Edits to an antibody Fv against PaREP2b

The starting design was an antibody Fv modeled against PaREP2b from Pyrobaculum, with its heavy-chain (HC) loops lying across a helical surface and its light chain (LC) meeting the target's C-terminal loop.

Target: MSVIDPRDKHRFGEDATSLIYSHASATAKKHGVELVVESDYLRINGFEARRRDGVIEVDGITAEIDDEQWEAFITLALNHFVNTQQPPRGEALRQILFAIGATPRE

Starting Fv: VH: QVQLVQSGAEVKKPGASVKVSCKASGYTFTDAIIHWVRQAPGQGLEWMGYITLLVGLPKYNEKFKGKATMTSDTSASTAYMELSSLRSDDTAVYYCARQPQPETALDYWGQGTTVTVSS VL: DIVMTQSPSTLSASVGDRVTITCKASQSISSYLAWYQQKPGKAPKLLISDASTLQSGVPSRFSGSGSGTEFTLTISSLQPDDFATYFCQQIYRQTRTFGQGTKLEIK

The predicted pose of the binder on its target:
Amino acid sequence: MSVIDPRDKHRFGEDATSLIYSHASATAKKHGVELVVESDYLRINGFEARRRDGVIEVDGITAEIDDEQWEAFITLALNHFVNTQQPPRGEALRQILFAIGATPRE
Amino acid sequence: QVQLVQSGAEVKKPGASVKVSCKASGYTFTDAIIHWVRQAPGQGLEWMGYITLLVGLPKYNEKFKGKATMTSDTSASTAYMELSSLRSDDTAVYYCARQPQPETALDYWGQGTTVTVSS
Amino acid sequence: DIVMTQSPSTLSASVGDRVTITCKASQSISSYLAWYQQKPGKAPKLLISDASTLQSGVPSRFSGSGSGTEFTLTISSLQPDDFATYFCQQIYRQTRTFGQGTKLEIK
């Protein structure tokens, strides 16, 4: 499986955030993808997403997302890159935001 | 032919727990969000929360935090809601309903599960 | 929370009447509003999404209008099948809220 399962939070003995980062780092390394993950910042190669005051903004699309949704966003965004070789923009971004329970706005 | 089929009626005593199921068919289960809505006898509809099915993340109406636990089993195309520490005012019909896309309404509903809490 | 207030709470009408049910939001919700119909012992049924878009299979005598904070559901000529309870719902936020309902009864 080339993708991270976001439901697999408890596979290792670290806290949930650290476990998700470990899985994301391993997946990125396996597929030659540059990854930076922070509590409010994500970069996958040239794609950037930043959360300010609980609001993510990418290409004029915004959504309110909490910490659990942010962790899921990281997982789904990386999986999208691995599966399609494209950044999650436009409709792909909107579908990822929906899948984590966020409401995208423009 | 989207369909949501819920588990049958339950009669419980105060302090017990109940787990209601909502089995989906006719669409790709993880493409949607499942909401839970309650209706006490003679009352209106009250939104309880939802669970995202691709990632399994619940979001609760603050009123029901600690009362309700929403989960899912993707392999069974089934969403669940467990109610704990039941009281008589938990007597209601509980519905599951589907949100198919961002910013959309609840287009298909389960038939409802009546939970009666009495001593 | 966005509070949804319906009026009237109960409406008595005759077959053939034109009826209007109003839903008010405590803050602007743009056009993100849905209407549901519920008959006794049955699950709610979606009638209208996005304030004015009829769901497939809903008779054209139903119409919705409004934006911002005030919305209406109109039934242009009541039929026997239309006696039910009607609920509005804001679909603006992830956390949904329903209006308290309007019971439409036969006069």

Residues are numbered sequentially along each chain. HC Ile33 and Thr52 sat against the end of a target helix, Phe98 to Ile100, and HC Tyr50 hydrogen-bonded to the backbone of Gly101 just beyond it. On one flank, HC Leu57 rested on target Glu68 and Gln69, and HC Lys59 paired with Asp66. On the other, HC Glu103 and LC Tyr92 met target Arg105. All complexes were modeled, and all binding outcomes were predicted from them rather than measured. Each mutant was built on and compared with the best design so far, called the reference.

1. Compared with the starting reference, HC T52I+P102N showed a large predicted loss of affinity. HC Thr52 had lain against target Ala99 and Ile100, and HC Pro102 against Phe98 and Pro104. The mutant could not be placed reliably, so its contacts were unknown. Losing the threonine hydroxyl or the proline's restraint on CDR-H3 could each have been responsible.

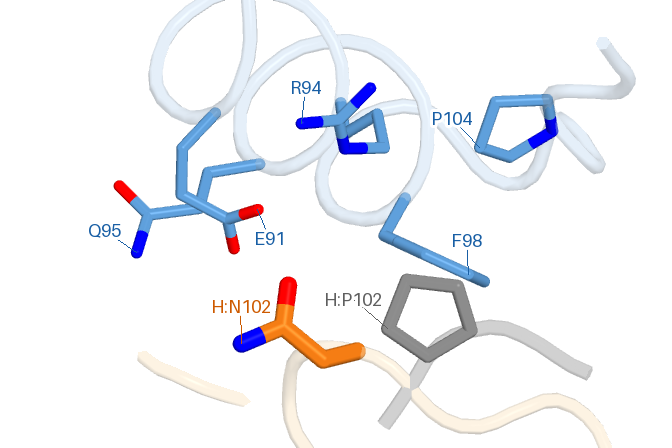
HC P102N near target Glu91, Arg94, Gln95, Phe98 and Pro104, with the old side chain gray, the new one orange and target residues blue. Only one of the repeated predictions is pictured each time, with dashes for its possible hydrogen bonds; the discussion ignores those that don't recur across predictions.

2. Once HC V55A + LC R93Y was introduced, the Fv was predicted to bind more weakly. HC Val55 had reached target Pro6, Ala72 and Ile100, whereas alanine kept only Ile100. LC position 93 merely grazed the target with either residue. Reduced nonpolar contact was a plausible cause, though the LC edit also removed a charge.

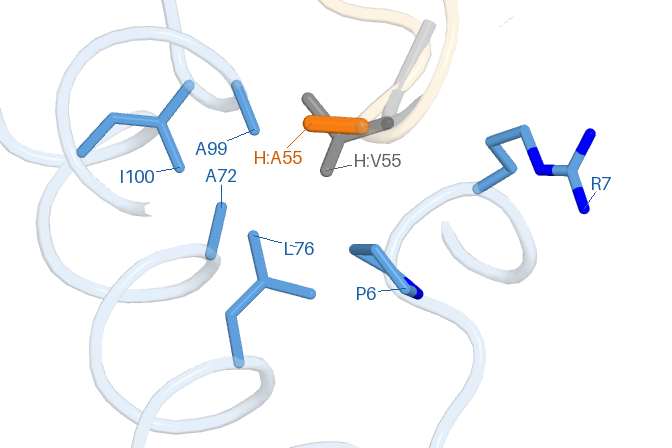
HC V55A with target Pro6, Ala72, Leu76 and Ile100.

3. Computed against the reference, HC D31V + LC Y92W came out negative for binding. The local contacts did not explain it: HC position 31 still only brushed target Phe98, and LC Trp92 kept the tyrosine's packing and backbone hydrogen bond with Arg105. Elsewhere, HC Glu103 lost its salt bridge to target Arg94, which may have contributed.

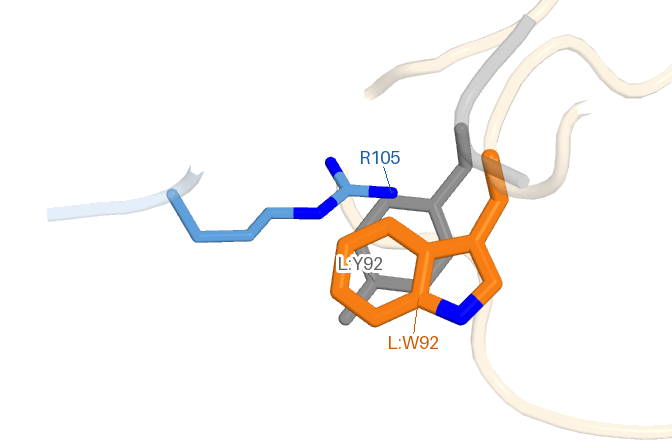
LC Y92W beside target Arg105.

4. With HC I33Y+L54Q, the modeled Fv bound more tightly, and it became the reference. HC Ile33 had simply leaned on target Phe98, but tyrosine lay against both Phe98 and Gly101 and hydrogen-bonded to their backbones. A helix end tends to leave carbonyls exposed, which would suit a hydroxyl on a long, rigid side chain. HC Gln54 kept the contact with target Ala99 but gave up Leu76, and HC Thr52 gained a hydrogen bond to the Ala99 backbone as nearby packing shifted. The two edits could not be credited separately.

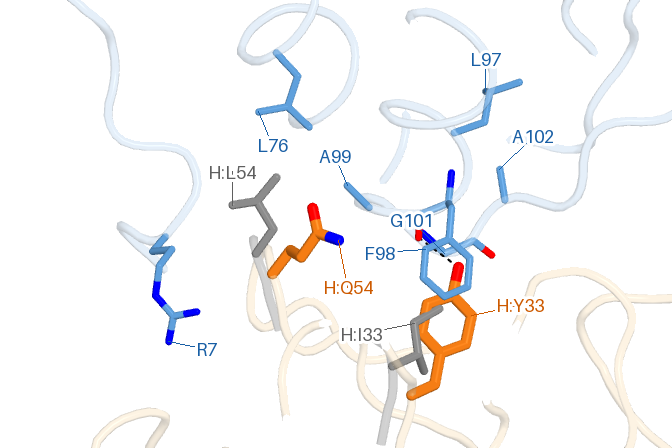
HC I33Y+L54Q with target Leu76, Phe98, Ala99 and Gly101.

5. The modeled complex suggested that HC E103S + LC Y92F tightened binding, and both edits were carried forward. HC Ser103 gave up the glutamate's contact with target Thr103 and its salt bridge to Arg105, while LC Phe92 retained only the backbone hydrogen bond to Arg105. Those losses hardly explained a gain, so the benefit may have been indirect. HC Gln101 took over from Pro102 against target Phe98, and the LC Gln94 backbone formed a hydrogen bond to target Glu64.

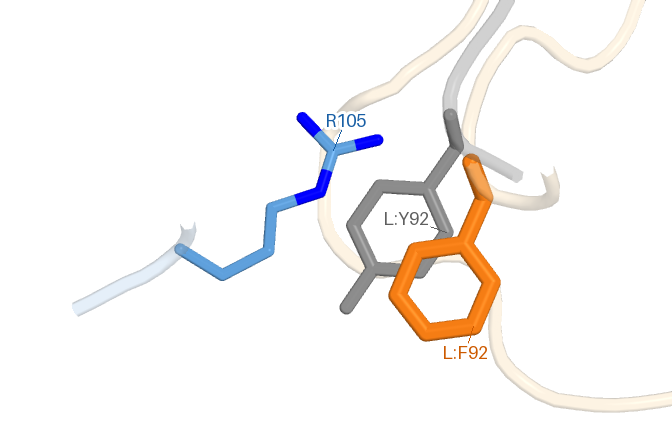
LC Y92F beside target Arg105.

6. Relative to the reference, HC Y50N+L57F showed a large drop in predicted affinity. HC Asn50, probably too short, lost the tyrosine's hydrogen bond to the target Gly101 backbone. HC Phe57 added target Phe12, Ala72 and Ile100 to the leucine's contacts, and the neighboring CDR-H2 backbone bonded to target Arg11. The broader contact may have reflected a shifted pose rather than a better fit.

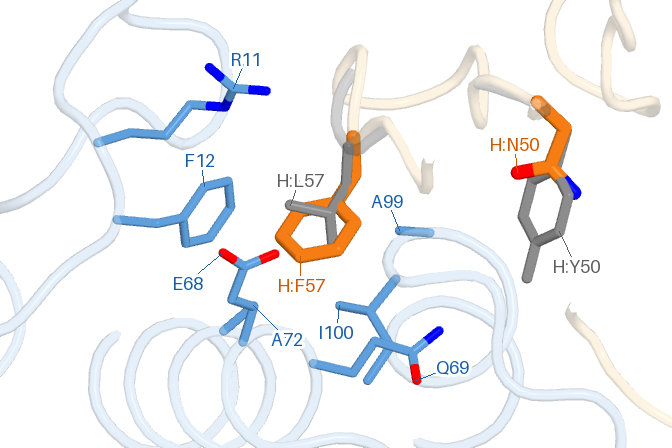
HC Y50N+L57F near target Arg11, Phe12, Glu68, Gln69 and Ile100, with the old binder laid onto the new pose.

7. Introducing HC A32F + LC Q94V made the Fv a much weaker predicted binder. HC position 32 stayed at the margin of target Phe98. LC Gln94 had hydrogen-bonded to target Gln69 and to the backbones of Glu64 and Gly101. Valine kept its own backbone bond and packing with Glu64 but had no amide for the rest. That loss was a likely cost, although the bulky HC phenylalanine might also have disturbed CDR-H1.

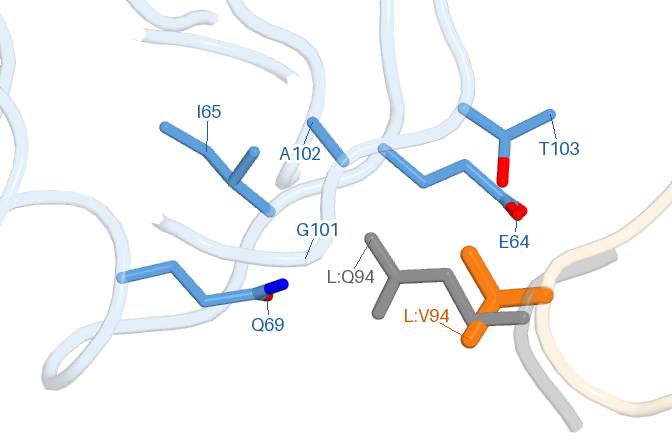
LC Q94V with target Glu64, Gln69 and Gly101.

8. The computed outcome for HC P102R + LC F92Y was positive for binding, making this mutant the reference. HC Pro102 had by now no consistent target contact, and arginine only skimmed target Glu91. The restored LC Tyr92 made the same backbone hydrogen bond to target Arg105 as phenylalanine. Attraction between the new arginine and Glu91 was conceivable, but the contacts left the gain unexplained.

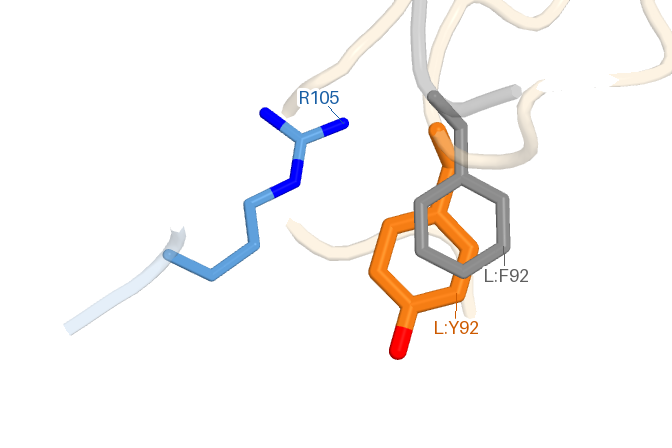
LC F92Y beside target Arg105.

9. With HC D31N+Y33I, the Fv appeared in the model to bind less tightly. HC position 31 remained peripheral. Back at HC position 33, isoleucine touched target Phe98 but could not hydrogen-bond to the Phe98 and Gly101 backbones. Backbone bonds from LC Ile91 to target Arg105 and from LC Gln94 to Glu64 also disappeared, suggesting that the tyrosine helped seat both chains.

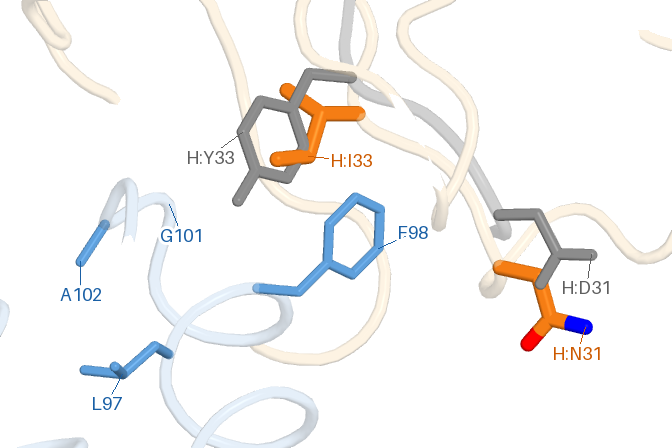
HC D31N+Y33I with target Leu97, Phe98, Gly101 and Ala102.

10. Modeling suggested that HC V55Y + LC Y32G loosened binding. HC Tyr55 exchanged the valine's contact with target Ala99 for Arg7, Ala72 and Leu76, including a backbone hydrogen bond to Arg7. LC Gly32 lacked the ring that had lain against target Arg105, and LC Ile91 lost its bond to that arginine too. The new HC contacts perhaps failed to repay the poorer hold on Arg105.

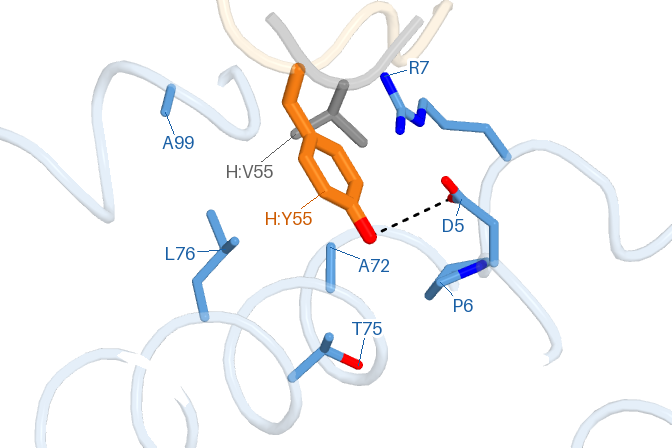
HC V55Y with target Arg7, Ala72, Leu76 and Ala99.

11. Against the reference, HC Y50R+T52R showed a large predicted loss of affinity. HC Tyr50 and Thr52 had hydrogen-bonded to the target backbone at Gly101 and Ala99, respectively. No trustworthy pose emerged for the mutant, but two long, positively charged side chains were presumably hard to accommodate so close to the helix end.

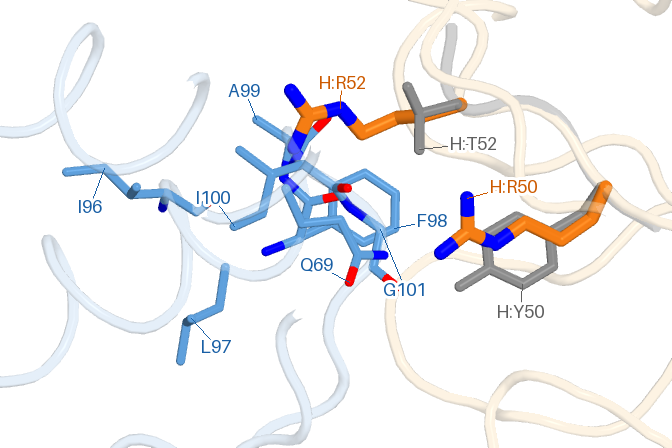
HC Y50R+T52R laid onto the earlier design's pose, near target Gln69, Ala99, Ile100 and Gly101.

12. Once LC Y32E+Q94L was in place, the Fv became a weaker binder in the prediction. LC Glu32 replaced ring packing on target Arg105 with a salt bridge, and HC Lys59 gained another with Glu68. LC Leu94, however, lost the glutamine's hydrogen bonds to target Glu64 and Gln69 and scarcely reached the latter. As with valine, a nonpolar side chain seemed ill suited to this polar spot.

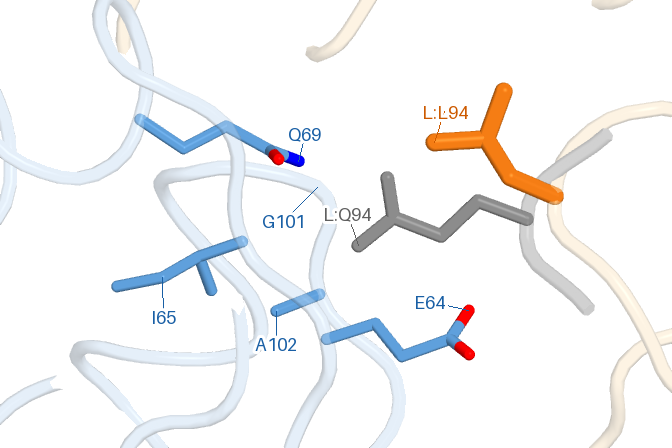
LC Q94L with target Glu64, Ile65, Gln69 and Gly101.

13. Computed against the reference, HC Y33V+L57F was strongly negative for binding. HC Val33 touched target Phe98 without the tyrosine's hydrogen bonds, and the same LC backbone bonds vanished as with isoleucine. HC Phe57 added target Ala72 to the leucine's contacts, and CDR-H2 gained hydrogen bonds to Gln69 and Arg7. Both Phe57 mutants had also lost a hydrogen-bonding tyrosine, so the ring's own effect remained unclear.

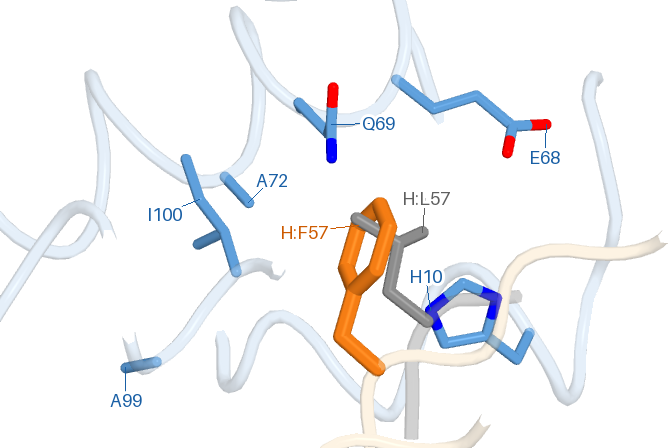
HC L57F with target Glu68, Gln69, Ala72 and Ile100.

14. With HC L57I + LC Q94H, the Fv was predicted to bind far less tightly. HC Ile57 met target Glu68, Gln69 and Ile100 as leucine had, although nearby HC Thr52 lost its bond to Ala99. LC His94 only grazed target Glu64 and reproduced none of the glutamine's hydrogen bonds. Polarity alone seemed insufficient there, and isoleucine's branching close to the backbone may also have unsettled CDR-H2.

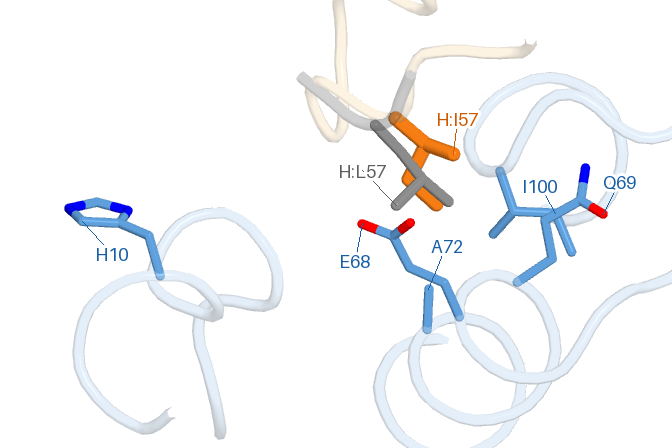
HC L57I with target Glu68, Gln69, Ala72 and Ile100.

15. The modeled complex indicated that HC Y33N + LC Y32D greatly loosened binding. HC Asn33 still touched target Phe98 but was apparently too short to bond to the backbone as tyrosine had, and the LC Ile91 and Gln94 backbone bonds were again lost. LC Asp32 traded ring packing for a salt bridge with target Arg105, which did not rescue the pair.

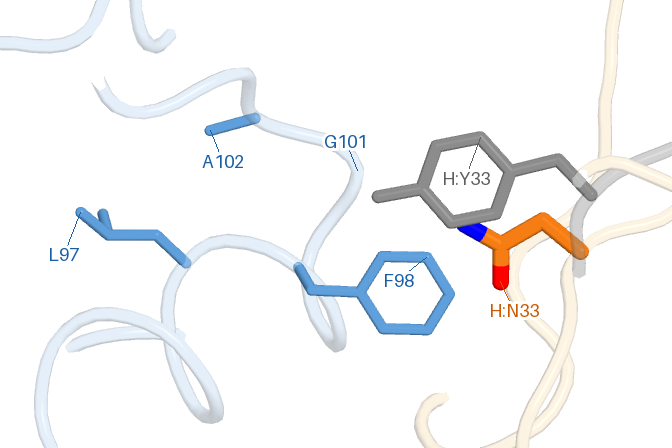
HC Y33N with target Leu97, Phe98, Gly101 and Ala102.

The best design was mutant 8, predicted to bind far better than the start, with a confidently modeled interface. It carried HC I33Y+L54Q+P102R+E103S, and its LC had returned to the starting sequence.

Final Fv: VH: QVQLVQSGAEVKKPGASVKVSCKASGYTFTDAYIHWVRQAPGQGLEWMGYITLQVGLPKYNEKFKGKATMTSDTSASTAYMELSSLRSDDTAVYYCARQPQRSTALDYWGQGTTVTVSS VL: DIVMTQSPSTLSASVGDRVTITCKASQSISSYLAWYQQKPGKAPKLLISDASTLQSGVPSRFSGSGSGTEFTLTISSLQPDDFATYFCQQIYRQTRTFGQGTKLEIK

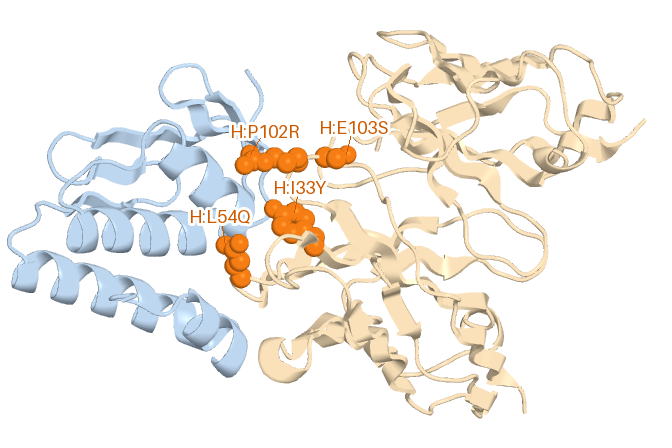
The whole final complex, with the target pale blue, the binder pale orange and side chains that differ from the start as orange spheres.

The predictions favored a binder that hydrogen-bonded to the target backbone from Phe98 to Gly101, using tyrosines at HC 33 and 50 and a small hydroxyl-bearing threonine at HC 52. The case for HC Tyr33 was strongest, since every replacement lost its bonds, though no edit was tested alone. Around this center, HC Gln54, Val55 and Gln101 covered target Phe98 and Ala99, HC Leu57 lay on Glu68, Gln69 and Ile100, and HC Lys59 paired with Asp66.

On the LC, the models favored a glutamine amide at 94 for target Glu64 and Gln69, an arginine at 93 to pair with Glu64, and a tyrosine ring at 32 against Arg105. The backbone of LC 91 and 92 also held Arg105, with tyrosine or phenylalanine tolerated at 92. The predictions disfavored mutants that shortened HC Tyr33 or Tyr50, enlarged HC Thr52, resized HC Val55 or replaced LC Gln94, and extra aromatic contacts or salt bridges did not make up for lost hydrogen bonds.